Researcher: The target is a DUF222 domain-containing protein from Mycobacterium, possibly a single domain of it: MSAISEHRTATGVDDDLELLGEQITALRELGQRDDEVSDEQIYDFSIRWGTALAGRLRRLAHYSALGLLDAADEVGFHTLRKELNEVSTLIDRFKLSRPRLATEVSPSRRHLRTA

The starting binder is a 126-residue nanobody: QVQLVETGGGLVQPGGSLRLSCTASGVVLSKPDMRWVRQAPGKGLEWLSGIDQFFGTITYADSVKGRFTISRDNAKNTLYLQMNSLQPDDTAVYFCAAQILGVDSDPMDLSGVDYWGQGTQVTVSS

The two are predicted to dock like this:
């Protein structure tokens, strides 16, 4: 077994997994308060949710794609991805930013070439 | 170092078929969103198909739906595009692309692509 396999090759992963897990838990709790969640509460949550995806989820996805997560962190990230899939209906219900769900966004949009 | 290498392009007659391959190194191909994109002569980039990392969803552009099939072999770290019923306007350079994470982005919006292959030429002519 190589020495590399015994050390983390990425930083902040435990914090990222924990904070993203907390956002998913909060989303489930938001969904359980049926009927009357104010627009202000949804908006405030949506900002925290979007920030977590843009920073923490993206960093985890980058580390995973490049093979930089150790085995325990890959298990944690796999669990997180499964949980994100399980709450996809809630993500849609509250119109939150979502990790890509391709198909339903298929209007013939051109690439931007003016930049 | 991430590298995507496309192969399998060539000259084919209208109605013919080709299978493109994209072999990855430096990236675990099952982890990012993977896409096939083409560029016809004098045209911009056109997204064709993709596999979504989080939900496993496979999607196709309307222009190729029913004719093209995306697939992958994780053991070979290779992405495929089976192209059937090829027509002259399918003539293009075909690229494999990887996006680490797509969030709210239209799959047709390629500004989020992190890695591109060099491309392989497909020419459909009688």
């Amino acid at each position: 077994m190589s020495a590399i396999s015994e050390h983390r090759t990425a930083t902040g992963v435990d914090d990222d997994l924990e904070l993203l897990g907390e956002q998913i838990t909060a989303l489930r709790e938001l969904g359980q308060r049926d009927d009357e969640v104010s627009d202000e509460q949804i908006y405030d949550f949506s900002i925290r949710w979007g920030t977590a995806l843009a920073g923490r989820l993206r960093r985890l996805a980058h580390y995973s794609a490049l093979g930089l997560l150790d085995a325990a962190d890959e298990v944690g990230f796999h669990t997180l991805r499964k949980e994100l899939n399980e709450v996809s209906t809630l993500i849609d219900r509250f119109k939150l930013s979502r990790p890509r769900l391709a198909t339903e966004v298929s209007p013939s949009r051109r690439h931007l070439r003016t930049a | 170092q991430v590298q995507l290498v496309e192969t399998g392009g060539g000259l084919v007659q209208p109605g013919g078929s080709l299978r493109l391959s994209c072999t990855a190194s430096g990236v675990v191909l099952s982890k990012p969103d993977m896409r096939w994109v083409r560029q016809a002569p004098g045209k911009g980039l056109e997204w064709l198909s993709g596999i979504d990392q989080f939900f496993g969803t496979i999607t196709y552009a309307d222009s190729v739906k029913g004719r093209f099939t995306i697939s992958r072999d994780n053991a070979k770290n290779t992405l495929y595009l089976q192209m059937n019923s090829l027509q002259p306007d399918d003539t293009a350079v075909y690229f494999c692309a990887a996006q680490i994470l797509g969030v709210d982005s239209d799959p047709m919006d390629l500004s989020g692509v992190d890695y591109w292959g060099q491309g392989t030429q497909v020419t459909v002519s009688s």

How does it sit?

Modeller: The structures and outcomes here all come from comparing computed interfaces, not from measurements. Numbering is sequential along each chain. The binder's CDR1 loop lies against a target helix around Ala65, while Phe54 and Phe55 in CDR2 rest near target Leu84 and Pro99. CDR3 touches the helix from Leu57 to His62, then follows the target loop from Ser97 to Arg100. That arginine forms a salt bridge with binder Asp33.

Researcher: Up, down or flat: predicted binding with arginine in place of the binder's Ser105?

Modeller: Down. This CDR3 serine hydrogen-bonds to target Arg100 through both backbone and side chain. The variant has no reliable pose, but a long, positive side chain probably sits poorly beside another arginine.

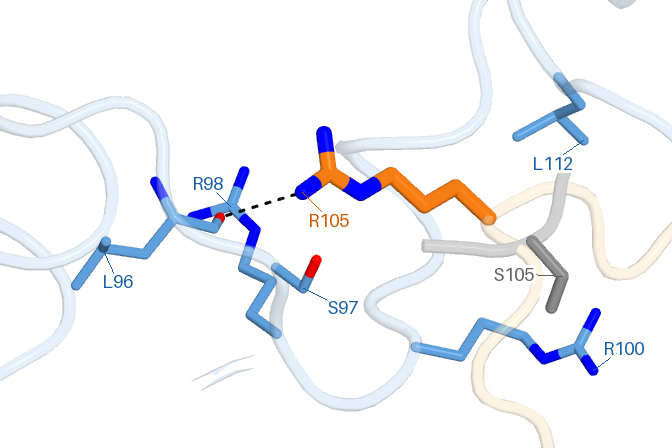
Arginine (orange) in place of binder Ser105 (gray), with target Ser97, Arg98 and Arg100 (blue). Here and below, any dashes link polar atoms that lie close in one sampled model; a bond that most other predictions lack is treated as absent in the text.

Researcher: Is isoleucine in place of the binder's Leu101 likely to gain or lose affinity?

Modeller: Likely to lose it. In CDR3, leucine rests against target Leu57 and Arg58. The variant cannot be placed with confidence; branching nearer the backbone may spoil the fit against the helix.

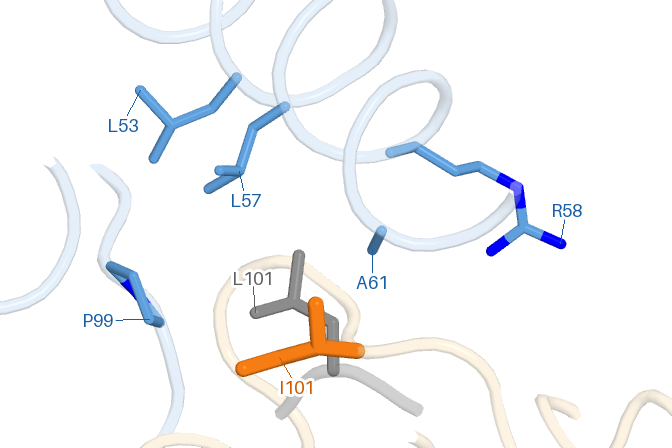
Isoleucine in place of binder Leu101, with target Leu57, Arg58 and Ala61.

Researcher: With glycine in place of Pro32, methionine in place of Gly102 and proline in place of Tyr115, should we expect the binder to improve?

Modeller: No, expect a decline. Binder Gly102 makes a backbone hydrogen bond with target Arg100, while Pro32 and Tyr115 only graze the target helix. The new pose is uncertain. Any of these changes could alter backbone shape, so none can be singled out.

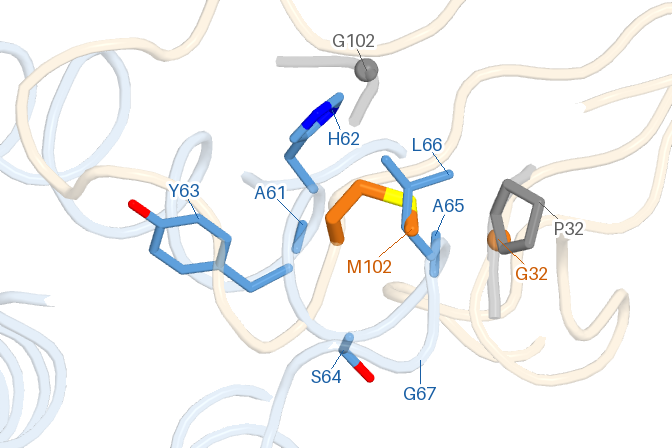
Methionine in place of binder Gly102 and glycine in place of Pro32, overlaid on the earlier pose, with target Ala61 to Gly67.

Researcher: Which way does predicted binding go with leucine in place of the binder's Asp106?

Modeller: Up, making this the best design so far. The CDR3 aspartate only brushes target Arg100, whereas leucine lies against target Glu104. Adding contact while removing a negative charge near that glutamate may explain the gain.

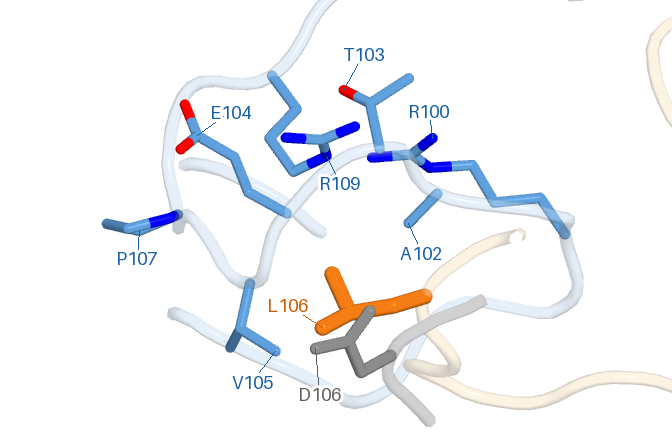
Leucine in place of binder Asp106, with target Arg100, Ala102 and Glu104.

Researcher: Keeping Leu106, how is affinity likely to fare with glutamine in place of the binder's Asp104?

Modeller: It is predicted to fall sharply. This CDR3 aspartate hydrogen-bonds to target Ser97 and the backbone of Arg98. No dependable pose emerges with glutamine, which may be too long to keep that arrangement.

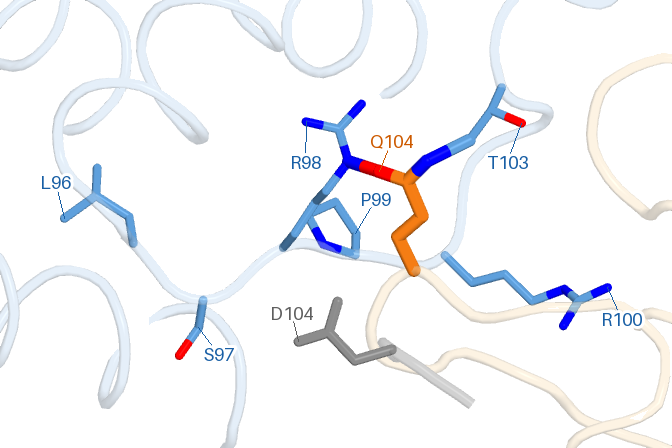
Glutamine in place of binder Asp104, with target Ser97 and Arg98.

Researcher: Would tyrosine in place of Val27, lysine in place of Arg35 and arginine in place of Ser105 improve the binder?

Modeller: No, expect a steep decline. In the best design so far, Val27 touches target Ala65, Arg35 has no stable contact, and Ser105 only skims target Arg100 and Leu101. The variant's placement is unclear. Arginine at 105 is unfavorable alone in the starting design, but the other changes may contribute.

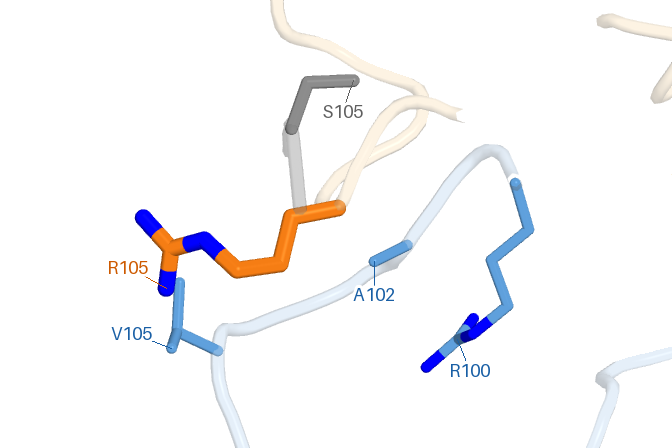
Arginine in place of binder Ser105, overlaid on the earlier pose, with target Arg100, Ala102 and Val105.

Researcher: Leucine in place of the binder's Val103: up, down or flat?

Modeller: Up, in the prediction, and the change carries forward. Valine at this CDR3 position hardly reaches the target, while leucine settles against target Leu53 and Ala54. Its extra length apparently brings it to a nonpolar patch on the helix.

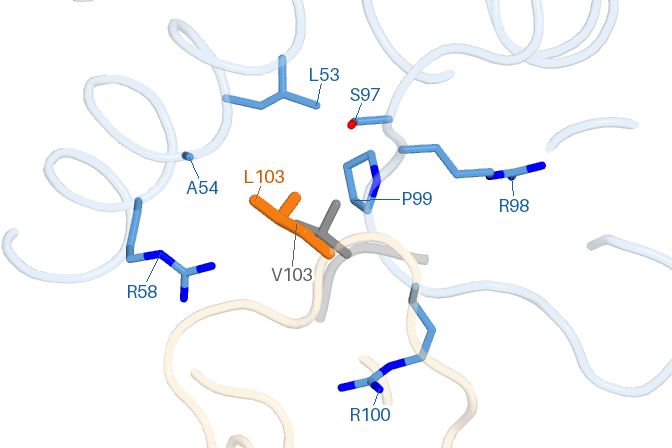
Leucine in place of binder Val103, with target Leu53, Ala54 and Pro99.

Researcher: Is asparagine in place of the binder's Asp104 likely to gain or lose affinity?

Modeller: Likely to lose it. Asparagine retains the hydrogen bonds to target Ser97 and Arg98, and binder Thr57 gains contact with target Ala102. The contacts don't explain the loss, though giving up a negative charge beside an arginine-rich loop might.

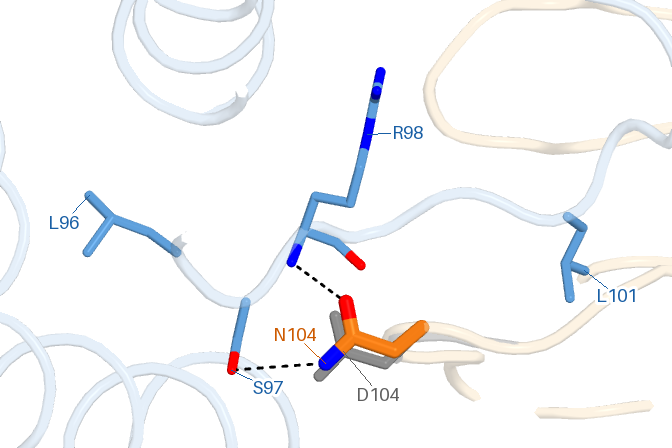
Asparagine in place of binder Asp104, with target Leu96, Ser97 and Arg98.

Researcher: If we put glutamine in place of the binder's Arg35, should we expect improvement?

Modeller: No, expect a large decline. Arg35 in CDR1 sits near the like charge of target Arg100, while glutamine makes no consistent contact. The pose shifts, and despite new packing elsewhere, binder Asp52 loses contact with target Arg100 and binder Asp104 loses its hydrogen bond to target Ser97. The binder's arginine may help hold its loops in position.

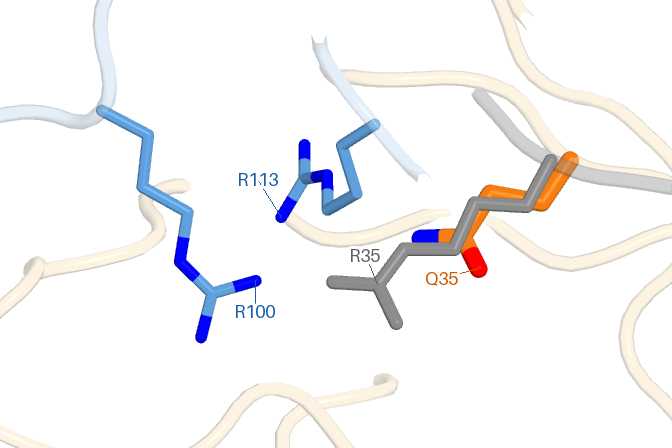
Glutamine in place of binder Arg35, with target Arg100 and Arg113.

Researcher: Up, down or flat: predicted binding with tyrosine in place of the binder's Leu101?

Modeller: Far down. Tyrosine keeps the packing against target Leu57 and Arg58, adds Ala61 and hydrogen-bonds to the backbone of Leu53, but leucine's backbone hydrogen bond to Arg58 disappears. With further contacts gained elsewhere, the drop is hard to explain. Together with the isoleucine trial, it suggests a preference for leucine's shape.

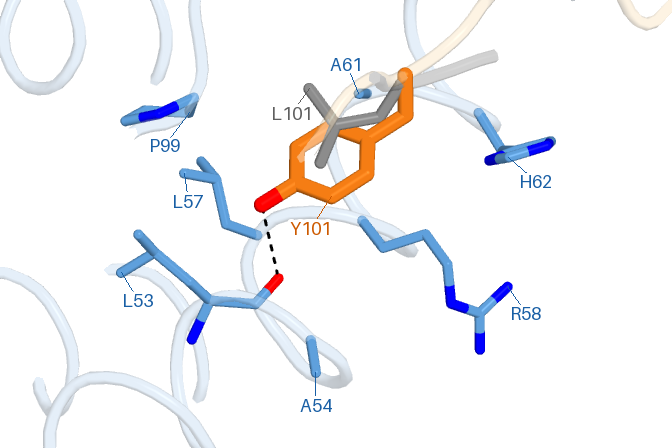
Tyrosine in place of binder Leu101, with target Leu53, Leu57, Arg58 and Ala61.

Researcher: Assess a binder with leucine in place of Pro32, tryptophan in place of Phe54 and asparagine in place of Asp104.

Modeller: It is predicted to gain a great deal of affinity, and all three changes carry forward. Each keeps its target partners: Ala65 for position 32; Leu57, Phe77, Arg81, Leu84 and Pro99 for 54; Ser97 and Arg98 for 104. As the pose shifts, binder Phe55 reaches target Ala102, binder Ile100 reaches target Arg58, and the backbone of binder Ser105 bonds to target Arg100, which loses contact with binder Asp52.

Tryptophan may fill its largely hydrophobic site better, and leucine may relax CDR1. Since asparagine alone is unfavorable, the gain probably involves one or both, but neither is isolated.

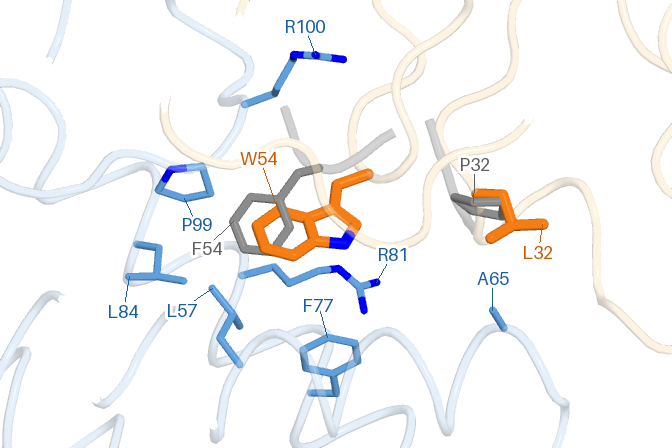
Tryptophan in place of binder Phe54 and leucine in place of Pro32, with target Leu57, Ala65, Phe77 and Leu84.

Researcher: From there, should glutamine in place of the binder's Leu103 bring improvement?

Modeller: No, expect a marked decline. Leucine now nestles among target Leu53, Ala54 and Pro99. Glutamine yields no trustworthy pose, and its polar amide presumably suits that nonpolar patch poorly.

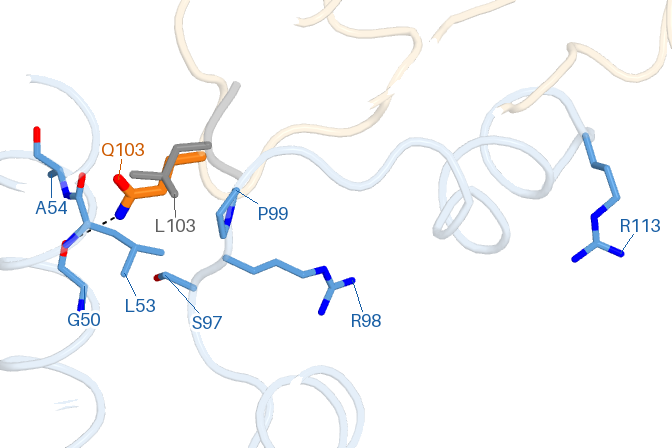
Glutamine in place of binder Leu103, with target Leu53, Ala54 and Pro99.

Researcher: Does predicted binding rise, fall or hold with asparagine in place of the binder's Ile100?

Modeller: It falls a long way. This CDR3 isoleucine covers target Arg58, Ala61 and His62. The variant's pose is unresolved, but a polar side chain probably cannot replace that packing along the helix.

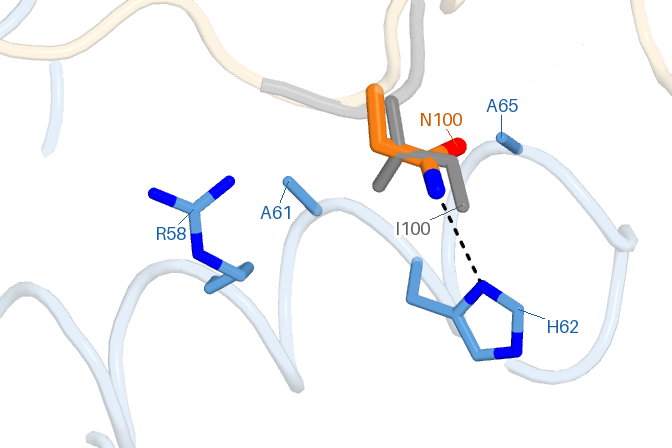
Asparagine in place of binder Ile100, with target Arg58, Ala61 and His62.

Researcher: Is phenylalanine in place of the binder's Ser105 likely to gain or lose affinity?

Modeller: Likely to lose a lot. Serine's hydrogen bonds to target Arg100 give way to a glancing contact. The binder shifts, gaining some contacts, but its Leu103 leaves target Ala54 and Pro99, and its Leu106 loses a backbone bond to target Arg100. As with arginine here, bulk may be the problem.

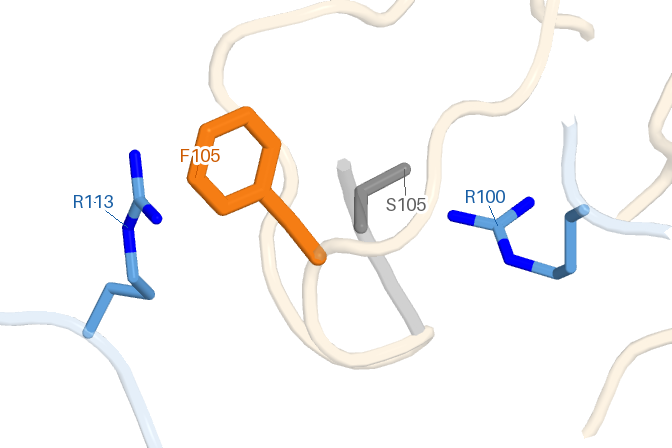
Phenylalanine in place of binder Ser105, with target Arg100 and Arg113.

Researcher: With isoleucine in place of Leu103, should we expect a better binder?

Modeller: No, expect a decline. Isoleucine touches target Leu53 but misses Ala54 and Pro99. Binder Ile100 also loses target Arg58, and binder Leu106 its bond to target Arg100. Shape seems to matter here as well as hydrophobicity.

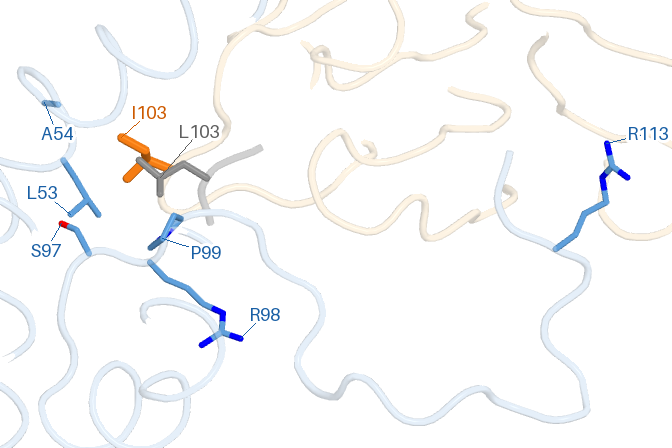
Isoleucine in place of binder Leu103, with target Leu53, Ala54 and Pro99.

Researcher: Up, down or flat: predicted binding with glutamine in place of the binder's Ile100?

Modeller: Sharply down. Glutamine touches and hydrogen-bonds to target His62 but gives up Arg58 and Ala61. Losses elsewhere include the salt bridge from binder Asp114 to target Arg58. The new hydrogen bond apparently cannot repay the lost packing.

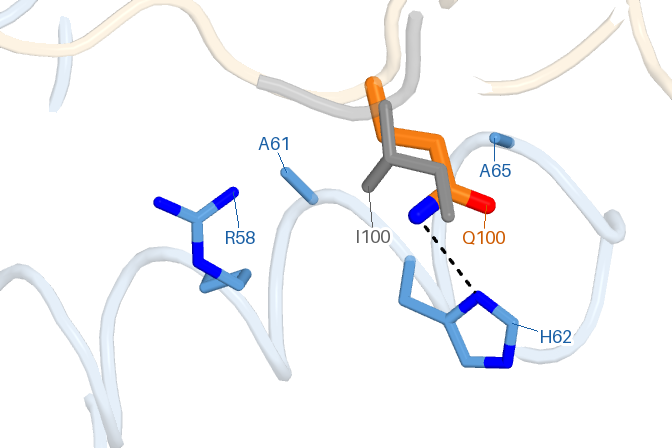
Glutamine in place of binder Ile100, with target Arg58, Ala61 and His62.

Researcher: Which design ranks highest overall?

Modeller: The one carrying Leu32, Trp54, Leu103, Asn104 and Leu106, which has a confidently modelled interface and is predicted to bind far better than the start: QVQLVETGGGLVQPGGSLRLSCTASGVVLSKLDMRWVRQAPGKGLEWLSGIDQWFGTITYADSVKGRFTISRDNAKNTLYLQMNSLQPDDTAVYFCAAQILGLNSLPMDLSGVDYWGQGTQVTVSS

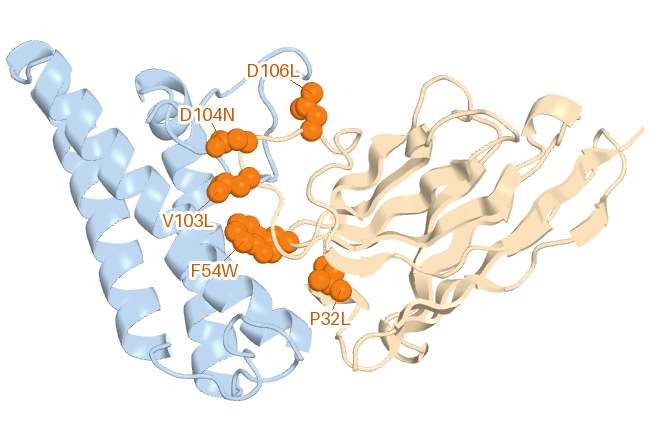
The final complex, with the target pale blue, the binder pale orange and side chains that differ from the start as orange spheres.

Researcher: What does this target want from a binder?

Modeller: The predictions favor well-fitted hydrophobic side chains against its helices: binder Ile100 on target Ala61 and His62, Leu101 on target Leu57 and Arg58, and Leu103 on target Leu53 and Ala54. An aromatic at binder position 54 occupies the site by target Phe77 and Leu84, with tryptophan favored as part of a combination.

Along the target's Ser97 to Arg100 loop, they favor compact hydrogen-bonding residues in the binder: Gly102, Ser105 and aspartate at 104, with asparagine there supported only alongside Leu32 and Trp54. Leucine beats aspartate at 106, and binder Asp33 and Asp114 pair with target arginines.

They argue against polar side chains at binder positions 100 and 103, isoleucine at 101 or 103, tyrosine at 101, glutamine at 104 and bulk at 105. They also favor keeping binder Arg35, despite the like charge nearby.